The target is an RNase III domain-containing protein from Friedmanniomyces endolithicus.

Target sequence: MSAQPRFAEARTYIENLLAYHFSVVTNLEEALWAYPATLSNGSRLPDGNKSLAVVGDAVLTLVVKHHCYVLKMKRGPASDLLQEVTCNAYLGAMSSSHEIAPFVAMNPGSRAMSSDMRATAVEAIIGAVYRDCGGDHDTLVNVITALGVL

Starting minibinder: DNYDEAAKQYLAFSRKYRQVLIEADEEGGSEAIAKKLAELVKTNKAFRELFYKALEKNKVFAAIPLHKRVLALARQ

Modelled complex:
Amino acid sequence: MSAQPRFAEARTYIENLLAYHFSVVTNLEEALWAYPATLSNGSRLPDGNKSLAVVGDAVLTLVVKHHCYVLKMKRGPASDLLQEVTCNAYLGAMSSSHEIAPFVAMNPGSRAMSSDMRATAVEAIIGAVYRDCGGDHDTLVNVITALGVL
Amino acid sequence: DNYDEAAKQYLAFSRKYRQVLIEADEEGGSEAIAKKLAELVKTNKAFRELFYKALEKNKVFAAIPLHKRVLALARQ
């Protein structure tokens, strides 16, 4: 129901990974629930972090597309790069490389995060930063870069 | 032309790296990724040179925790 003692450890790890300090910690708390939950502020998450991950997916797509535009990439190569770095398989593998899974709250009966669940957590973390920073583009670029997506 | 060739080598390395991560993660997660990358570092000179150059020049790449396991395995 409320934040676990483990959340303080997770917050420290994720903030160091991103080089970003959350102003509203419940934004990060939400991103770290892979199953339905109630946050420490009483907010209910009927699908866990999945709605926040939809936001993060849109932000990630925008940042990558903007990156391609700034680099003046031709449309074909830009589309290829977008698909390669934003697919669930790659986001899941980057989550594994950063060892994020221990800090994501799982259903007690779950044994391991699937690739899709690992990707969703990464997207939800990006969505959490989006909400927390008020959509600041430079902040989002820095976080996405820190995750190794770009 | 030598400038174009260096850029092509980095693009090829990046694509190979991502492909290895994807395939190995699907097979066995971070442990499989570390083993596959270590094998490439040990046996493929072009990959090894660019992998170490990326560790030197790219702070994000150097900070990835899995790469410590890669280097430890590659020394065996």
């Amino acid at each position: 129901m409320s934040a676990q003692p483990r959340f303080a450890e997770a917050r420290t790890y994720i903030e160091n990974l991103l080089a970003y300090h959350f102003s509203v910690v419940t934004n990060l708390e939400e991103a770290l629930w892979a199953y339905p939950a109630t946050l420490s502020n009483g907010s209910r998450l009927p699908d866990g972090n999945k709605s926040l991950a939809v936001v993060g997916d849109a932000v990630l797509t925008l940042v990558v597309k903007h990156h391609c535009y700034v680099l003046k990439m031709k449309r074909g190569p830009a589309s290829d790069l977008l698909q390669e770095v934003t697919c669930n398989a790659y986001l899941g593998a980057m989550s594994s490389s950063h060892e994020i899974a221990p800090f994501v709250a799982m259903n007690p009966g779950s044994r391991a995060m699937s690739s899709d669940m690992r990707a969703t957590a990464v997207e939800a973390i990006i969505g959490a930063v989006y909400r927390d920073c008020g959509g600041d583009h430079d902040t989002l670029v820095n976080v996405i870069t820190a995750l190794g997506v770009l | 032309d030598n400038y174009d060739e260096a850029a092509k080598q980095y693009l090829a390395f990046s694509r190979k790296y991502r492909q290895v991560l994807i395939e190995a993660d699907e097979e066995g997660g971070s442990e499989a990724i570390a083993k596959k990358l270590a094998e490439l570092v040990k046996t493929n000179k072009a990959f090894r040179e660019l992998f170490y150059k990326a560790l030197e020049k790219n702070k994000v790449f150097a900070a990835i925790p899995l790469h410590k396991r890669v280097l430890a395995l590659a020394r065996q």

Nothing here is measured in a lab; every structure and outcome is a computed prediction.

The first design makes E26W in binder helix 1, where the glutamate grazes target A89. Binding-wise, the variant is predicted to be impaired. The tryptophan finds no lasting contact, and binder D25 loses its hydrogen bond to the backbone of target A93. A bulky ring probably has nothing to fit into at this edge.

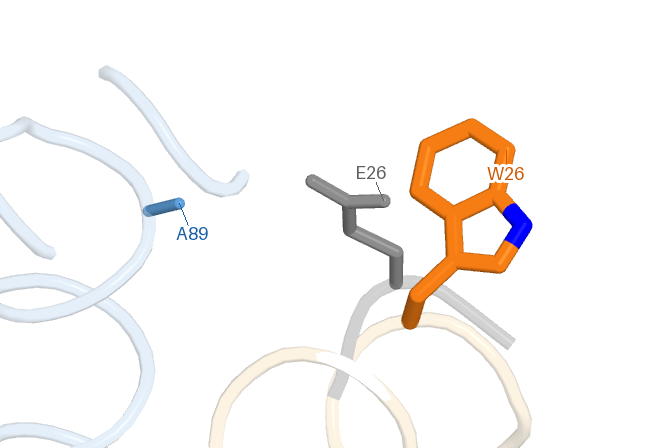
E26W beside target A89, with the old side chain gray, the new one orange and target residues blue. Each close-up shows one of several predicted models, with close polar atoms joined by dashes; the text follows the consensus of the predictions, so the two can differ.

R15G removes a helix 1 arginine that forms a salt bridge with target E84. The mutation makes predicted binding weaker. Glycine makes no steady contact, the binder shifts, and its D25, P65 and L66 lose interactions. The missing charge pair is a likely cause, and glycine may also loosen the helix.

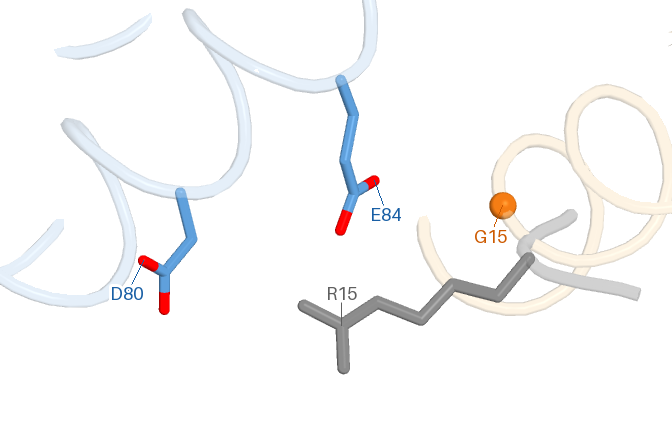
R15G with target D80 and E84.

E26R+S30N changes the glutamate near target A89 and a helix 2 serine resting on target S96. This binder is expected to bind more weakly than the running best. R26 only brushes A89, while N30 keeps the S96 contact and hydrogen-bonds to its backbone. Binder V60 and P65 lose packing on target T145 and H98, which may outweigh the new bond. Neither mutation can be blamed alone.

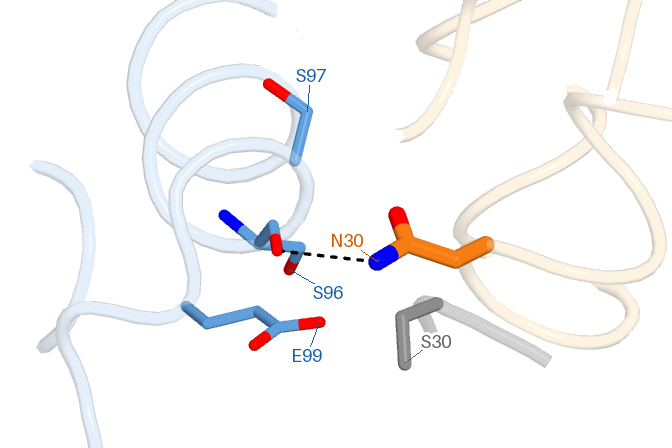
S30N with target S96, S97 and E99.

I22L alters a helix 1 residue lying against target A89 and Y90. Following the mutation, the complex shows impaired binding in the model. Leucine touches the same residues, but the binder moves, gaining contacts along helix 1 while its V60 and I64 leave target T145 and S97. Isoleucine's branching near the backbone may seat the helix better.

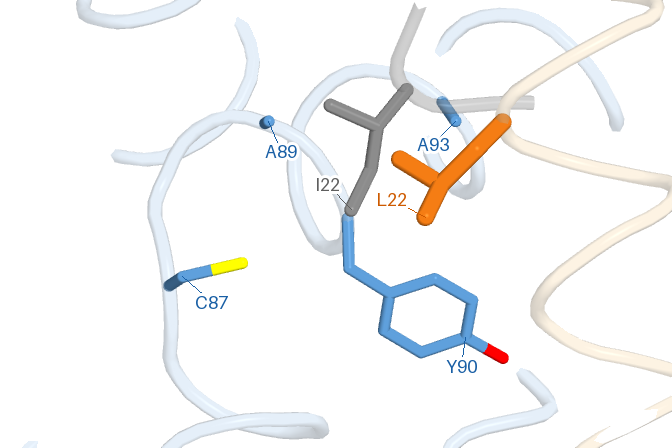
I22L with target C87, A89, Y90 and A93.

R18Y replaces a helix 1 arginine that pairs with target E84 and lies across V85 and Y90. Against the running best, the variant is predicted to bind far more weakly, and it has no reliable placement on the target. Arginine offers a flexible, partly nonpolar stem and a positive tip, a combination that a rigid, neutral ring probably cannot replace.

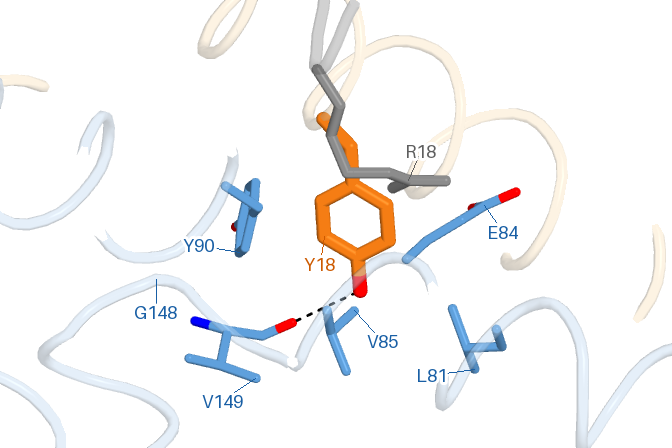
R18Y with target L81, E84, V85 and Y90.

R15Q+R69K changes the binder's R15, bridged to target E84, and its helix 5 R69, which just reaches target E99. Predicted binding is impaired. Q15 only skims E84, and K69 has no regular partner. Losing the salt bridge is a plausible cause, as with R15G, though the mutations are not separated.

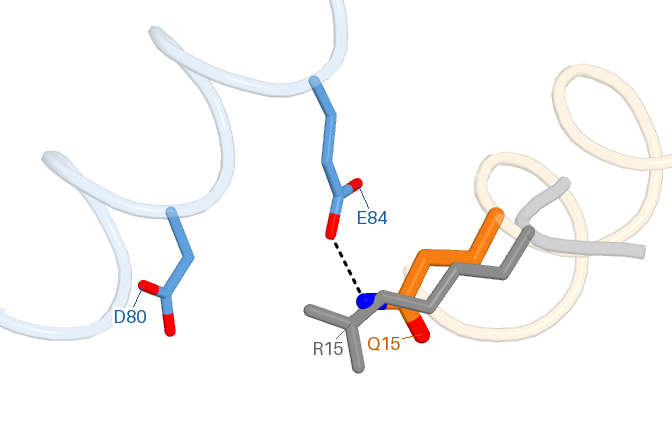
R15Q with target D80 and E84.

R15N+R18M replaces both binder arginines that pair with target E84, including the one covering V85 and Y90. The pair makes computed binding much weaker, with no dependable binding arrangement. Methionine can mimic arginine's stem, but both replacements are neutral, so leaving E84 without these partners probably contributes.

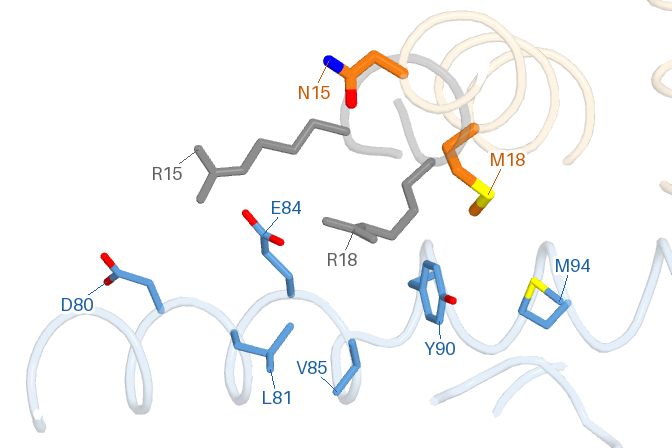
R15N+R18M with target D80, L81, E84, V85 and Y90.

D25L changes a helix 1 aspartate that rests on target A93, hydrogen-bonds to its backbone and to S96, and forms a salt bridge with R118. This binder is predicted to bind far more weakly than the running best, and its position becomes uncertain. Leucine is similar in shape but offers neither charge nor side-chain hydrogen bonds, which this polar spot appears to need.

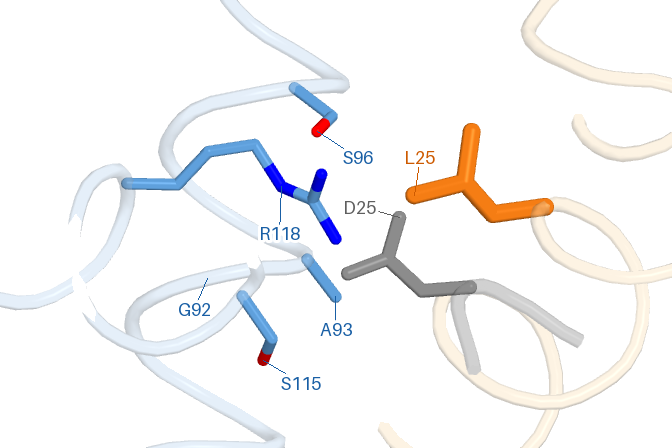
D25L with target G92, A93, S96 and R118.

L21V shortens a helix 1 residue sitting on target A93. Following L21V, the complex shows greatly improved predicted binding, and this design becomes the running best. Valine touches both Y90 and A93, and the binder resettles: its L11, R18 and S30 gain packing on target M73, E84 and S97, while its I64 and P65 leave S97 and H98. The smaller side chain probably lets the helices fit together more closely. The bond from binder D25 to the A93 backbone disappears here too, so it seems dispensable.

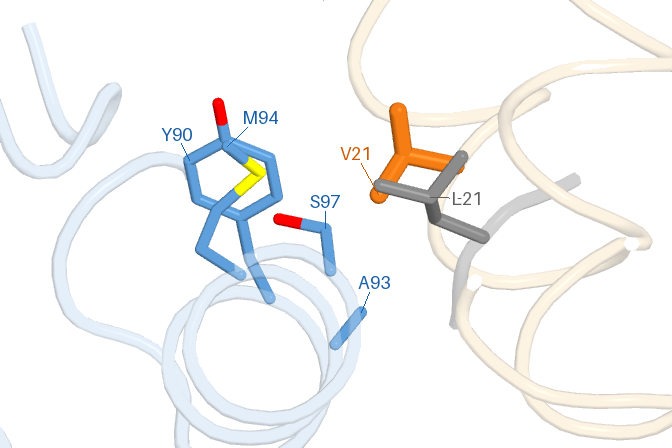
L21V with target Y90, A93, M94 and S97.

With V21 carried forward, A62G changes a helix 4 alanine that has no steady target contact. The variant is expected to bind more weakly than the running best. Glycine also stays clear of the target, but binder R69 loses a hydrogen bond to the backbone of target S97. The effect may be indirect, through a more flexible helix.

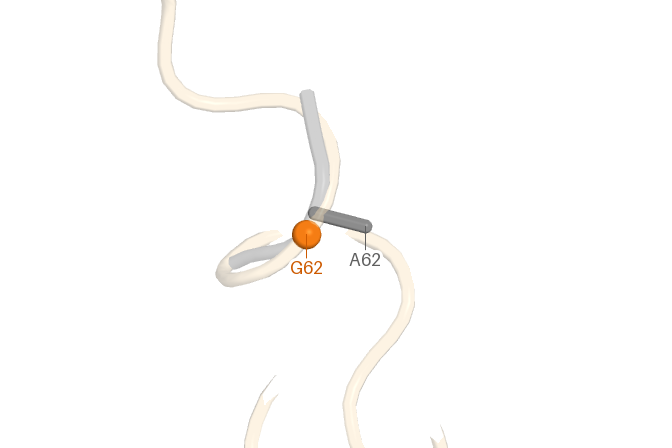
A62G, with no target residue close enough to draw.

I33M alters a helix 2 residue that leans on target S97. Binding-wise, the variant is modelled as impaired. Methionine reaches A93 as well as S97, but binder V21 loses A93, and binder S30 and I64 lose target E99 and A146. The longer chain may crowd the spot that valine occupies.

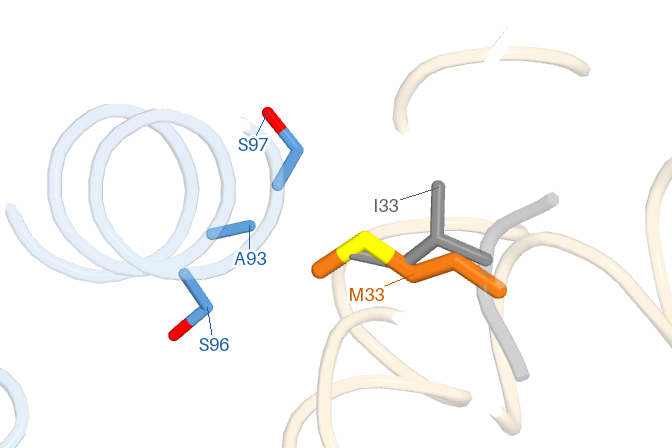
I33M with target A93, S96 and S97.

R15K exchanges the binder arginine paired with target E84 for another positive residue. It makes predicted binding weaker. Lysine keeps the salt bridge, yet binder S30 and R69 lose their interactions with target S97. Charge is evidently not the whole story, and the local contacts do not explain these distant losses.

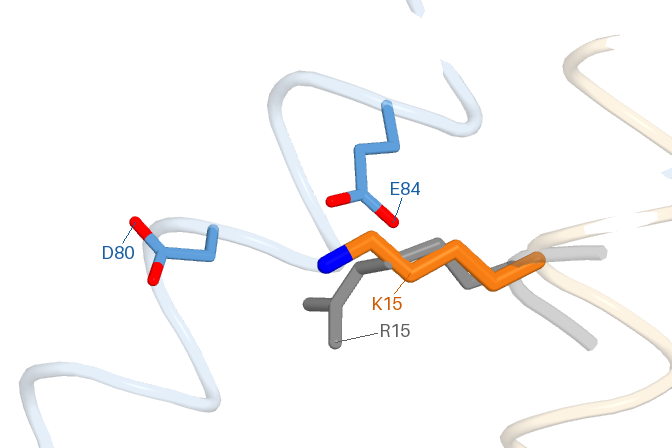
R15K with target D80 and E84.

V20T+I64N changes a helix 1 valine with no regular target contact and a binder loop isoleucine resting on target A146. This binder is computed to bind more weakly than the running best. T20 stays off the target, N64 only grazes H98 and A146, and binder R69 loses its bond to target S97. Lost nonpolar packing at 64 may be responsible, but V20T could also contribute.

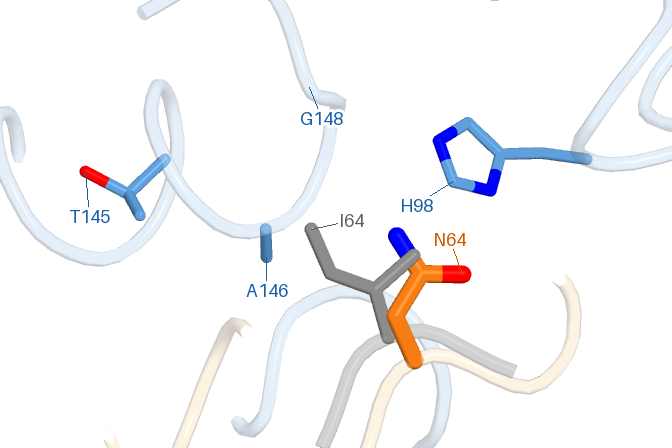
I64N with target H98, T145, A146 and G148.

A7L+R15K changes a helix 1 alanine that makes no lasting target contact, along with the arginine bridged to target E84. Following these mutations, the complex shows improved predicted binding and becomes the running best. L7 packs against target L71 and M73, and K15 keeps the salt bridge. Since R15K alone does worse on the same background, the gain likely comes from leucine reaching a hydrophobic patch that alanine is too short to cover.

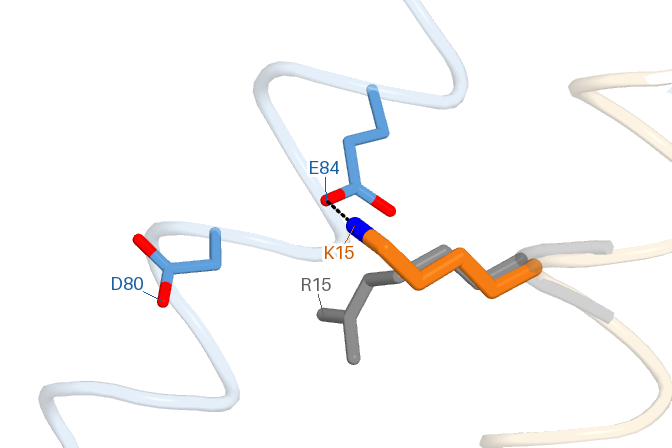
R15K with target D80 and E84.

A62G is now made on the binder carrying L7, K15 and V21, where the helix 4 alanine still has no steady target contact. Against the running best, the variant is predicted to bind more weakly. Glycine adds no contact, and none is lost elsewhere, so the contacts give no explanation. The repeated result is consistent with alanine supporting the helix better.

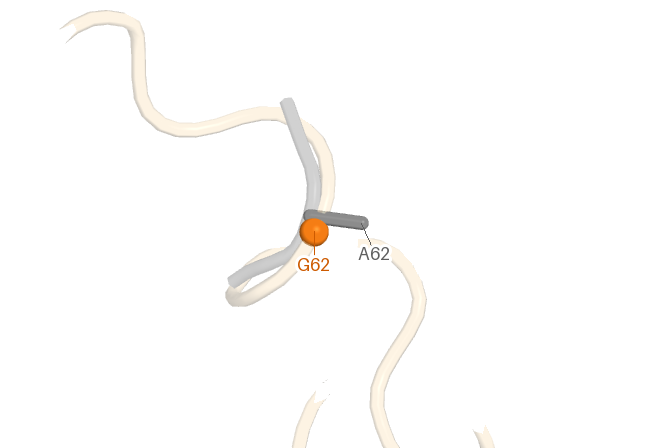
A62G, with no target residue near enough to show.

I33S puts a small polar residue in place of the helix 2 isoleucine against target S97. Predicted binding is about unchanged, and the running best keeps isoleucine. Serine hydrogen-bonds to S97, binder R69 gains a salt bridge with target E99, and binder L66 loses packing on S97. The polar gains plausibly offset the lost packing.

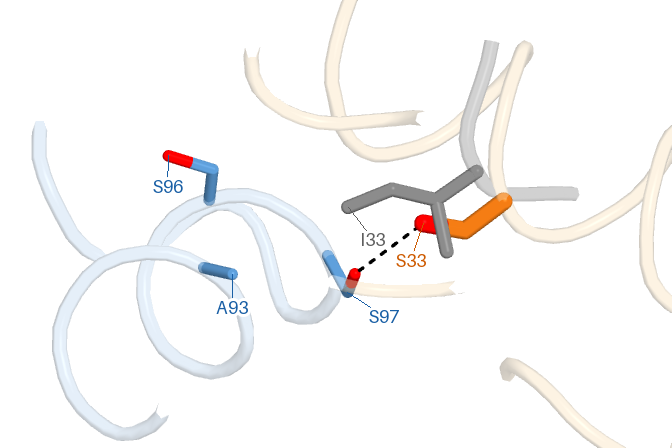
I33S with target A93, S96 and S97.

V21L restores the original leucine where the binder's valine now nestles against target Y90, A93 and M94. It makes predicted binding much weaker, leaving no trustworthy placement. This supports a snug site that favors the smaller residue. The starting binder does dock with leucine here, however, so the severity may depend on the accompanying L7 and K15.

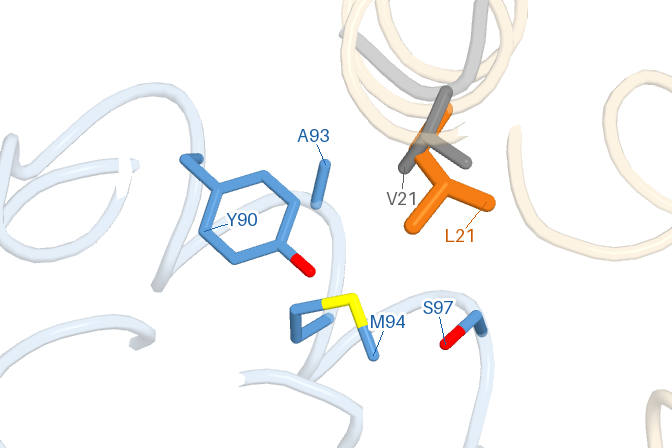
V21L with target Y90, A93, M94 and S97.

The best design overall is A7L+R15K+L21V, with a confidently modelled interface and far better predicted binding than the start.

Final sequence: DNYDEALKQYLAFSKKYRQVVIEADEEGGSEAIAKKLAELVKTNKAFRELFYKALEKNKVFAAIPLHKRVLALARQ

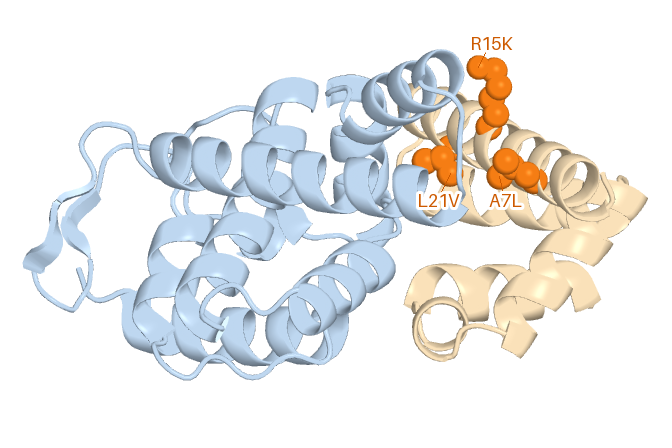
The final complex, with the target pale blue, the binder pale orange and the side chains that differ from the start as orange spheres.

The predictions favor a binder whose first helix combines close nonpolar packing with well-placed charges. They favor a small branched residue, valine, at binder position 21 against target Y90, A93 and M94, isoleucine at 22 against A89 and Y90, and leucine at 7 on L71 and M73. Target E84 is best met by arginine at binder 18 and a positive residue at 15, where arginine beats lysine in the one direct comparison. Aspartate at binder 25 suits target S96 and R118.

Beyond that helix, the predictions accept isoleucine or serine at binder 33 against target S97 and, less certainly, favor a nonpolar residue at 64 against A146. They disfavor removing the charges at binder 15, 18 or 25, leucine at 21 or 22, tryptophan at 26, methionine at 33, and glycine at 62, even though that position lies off the interface.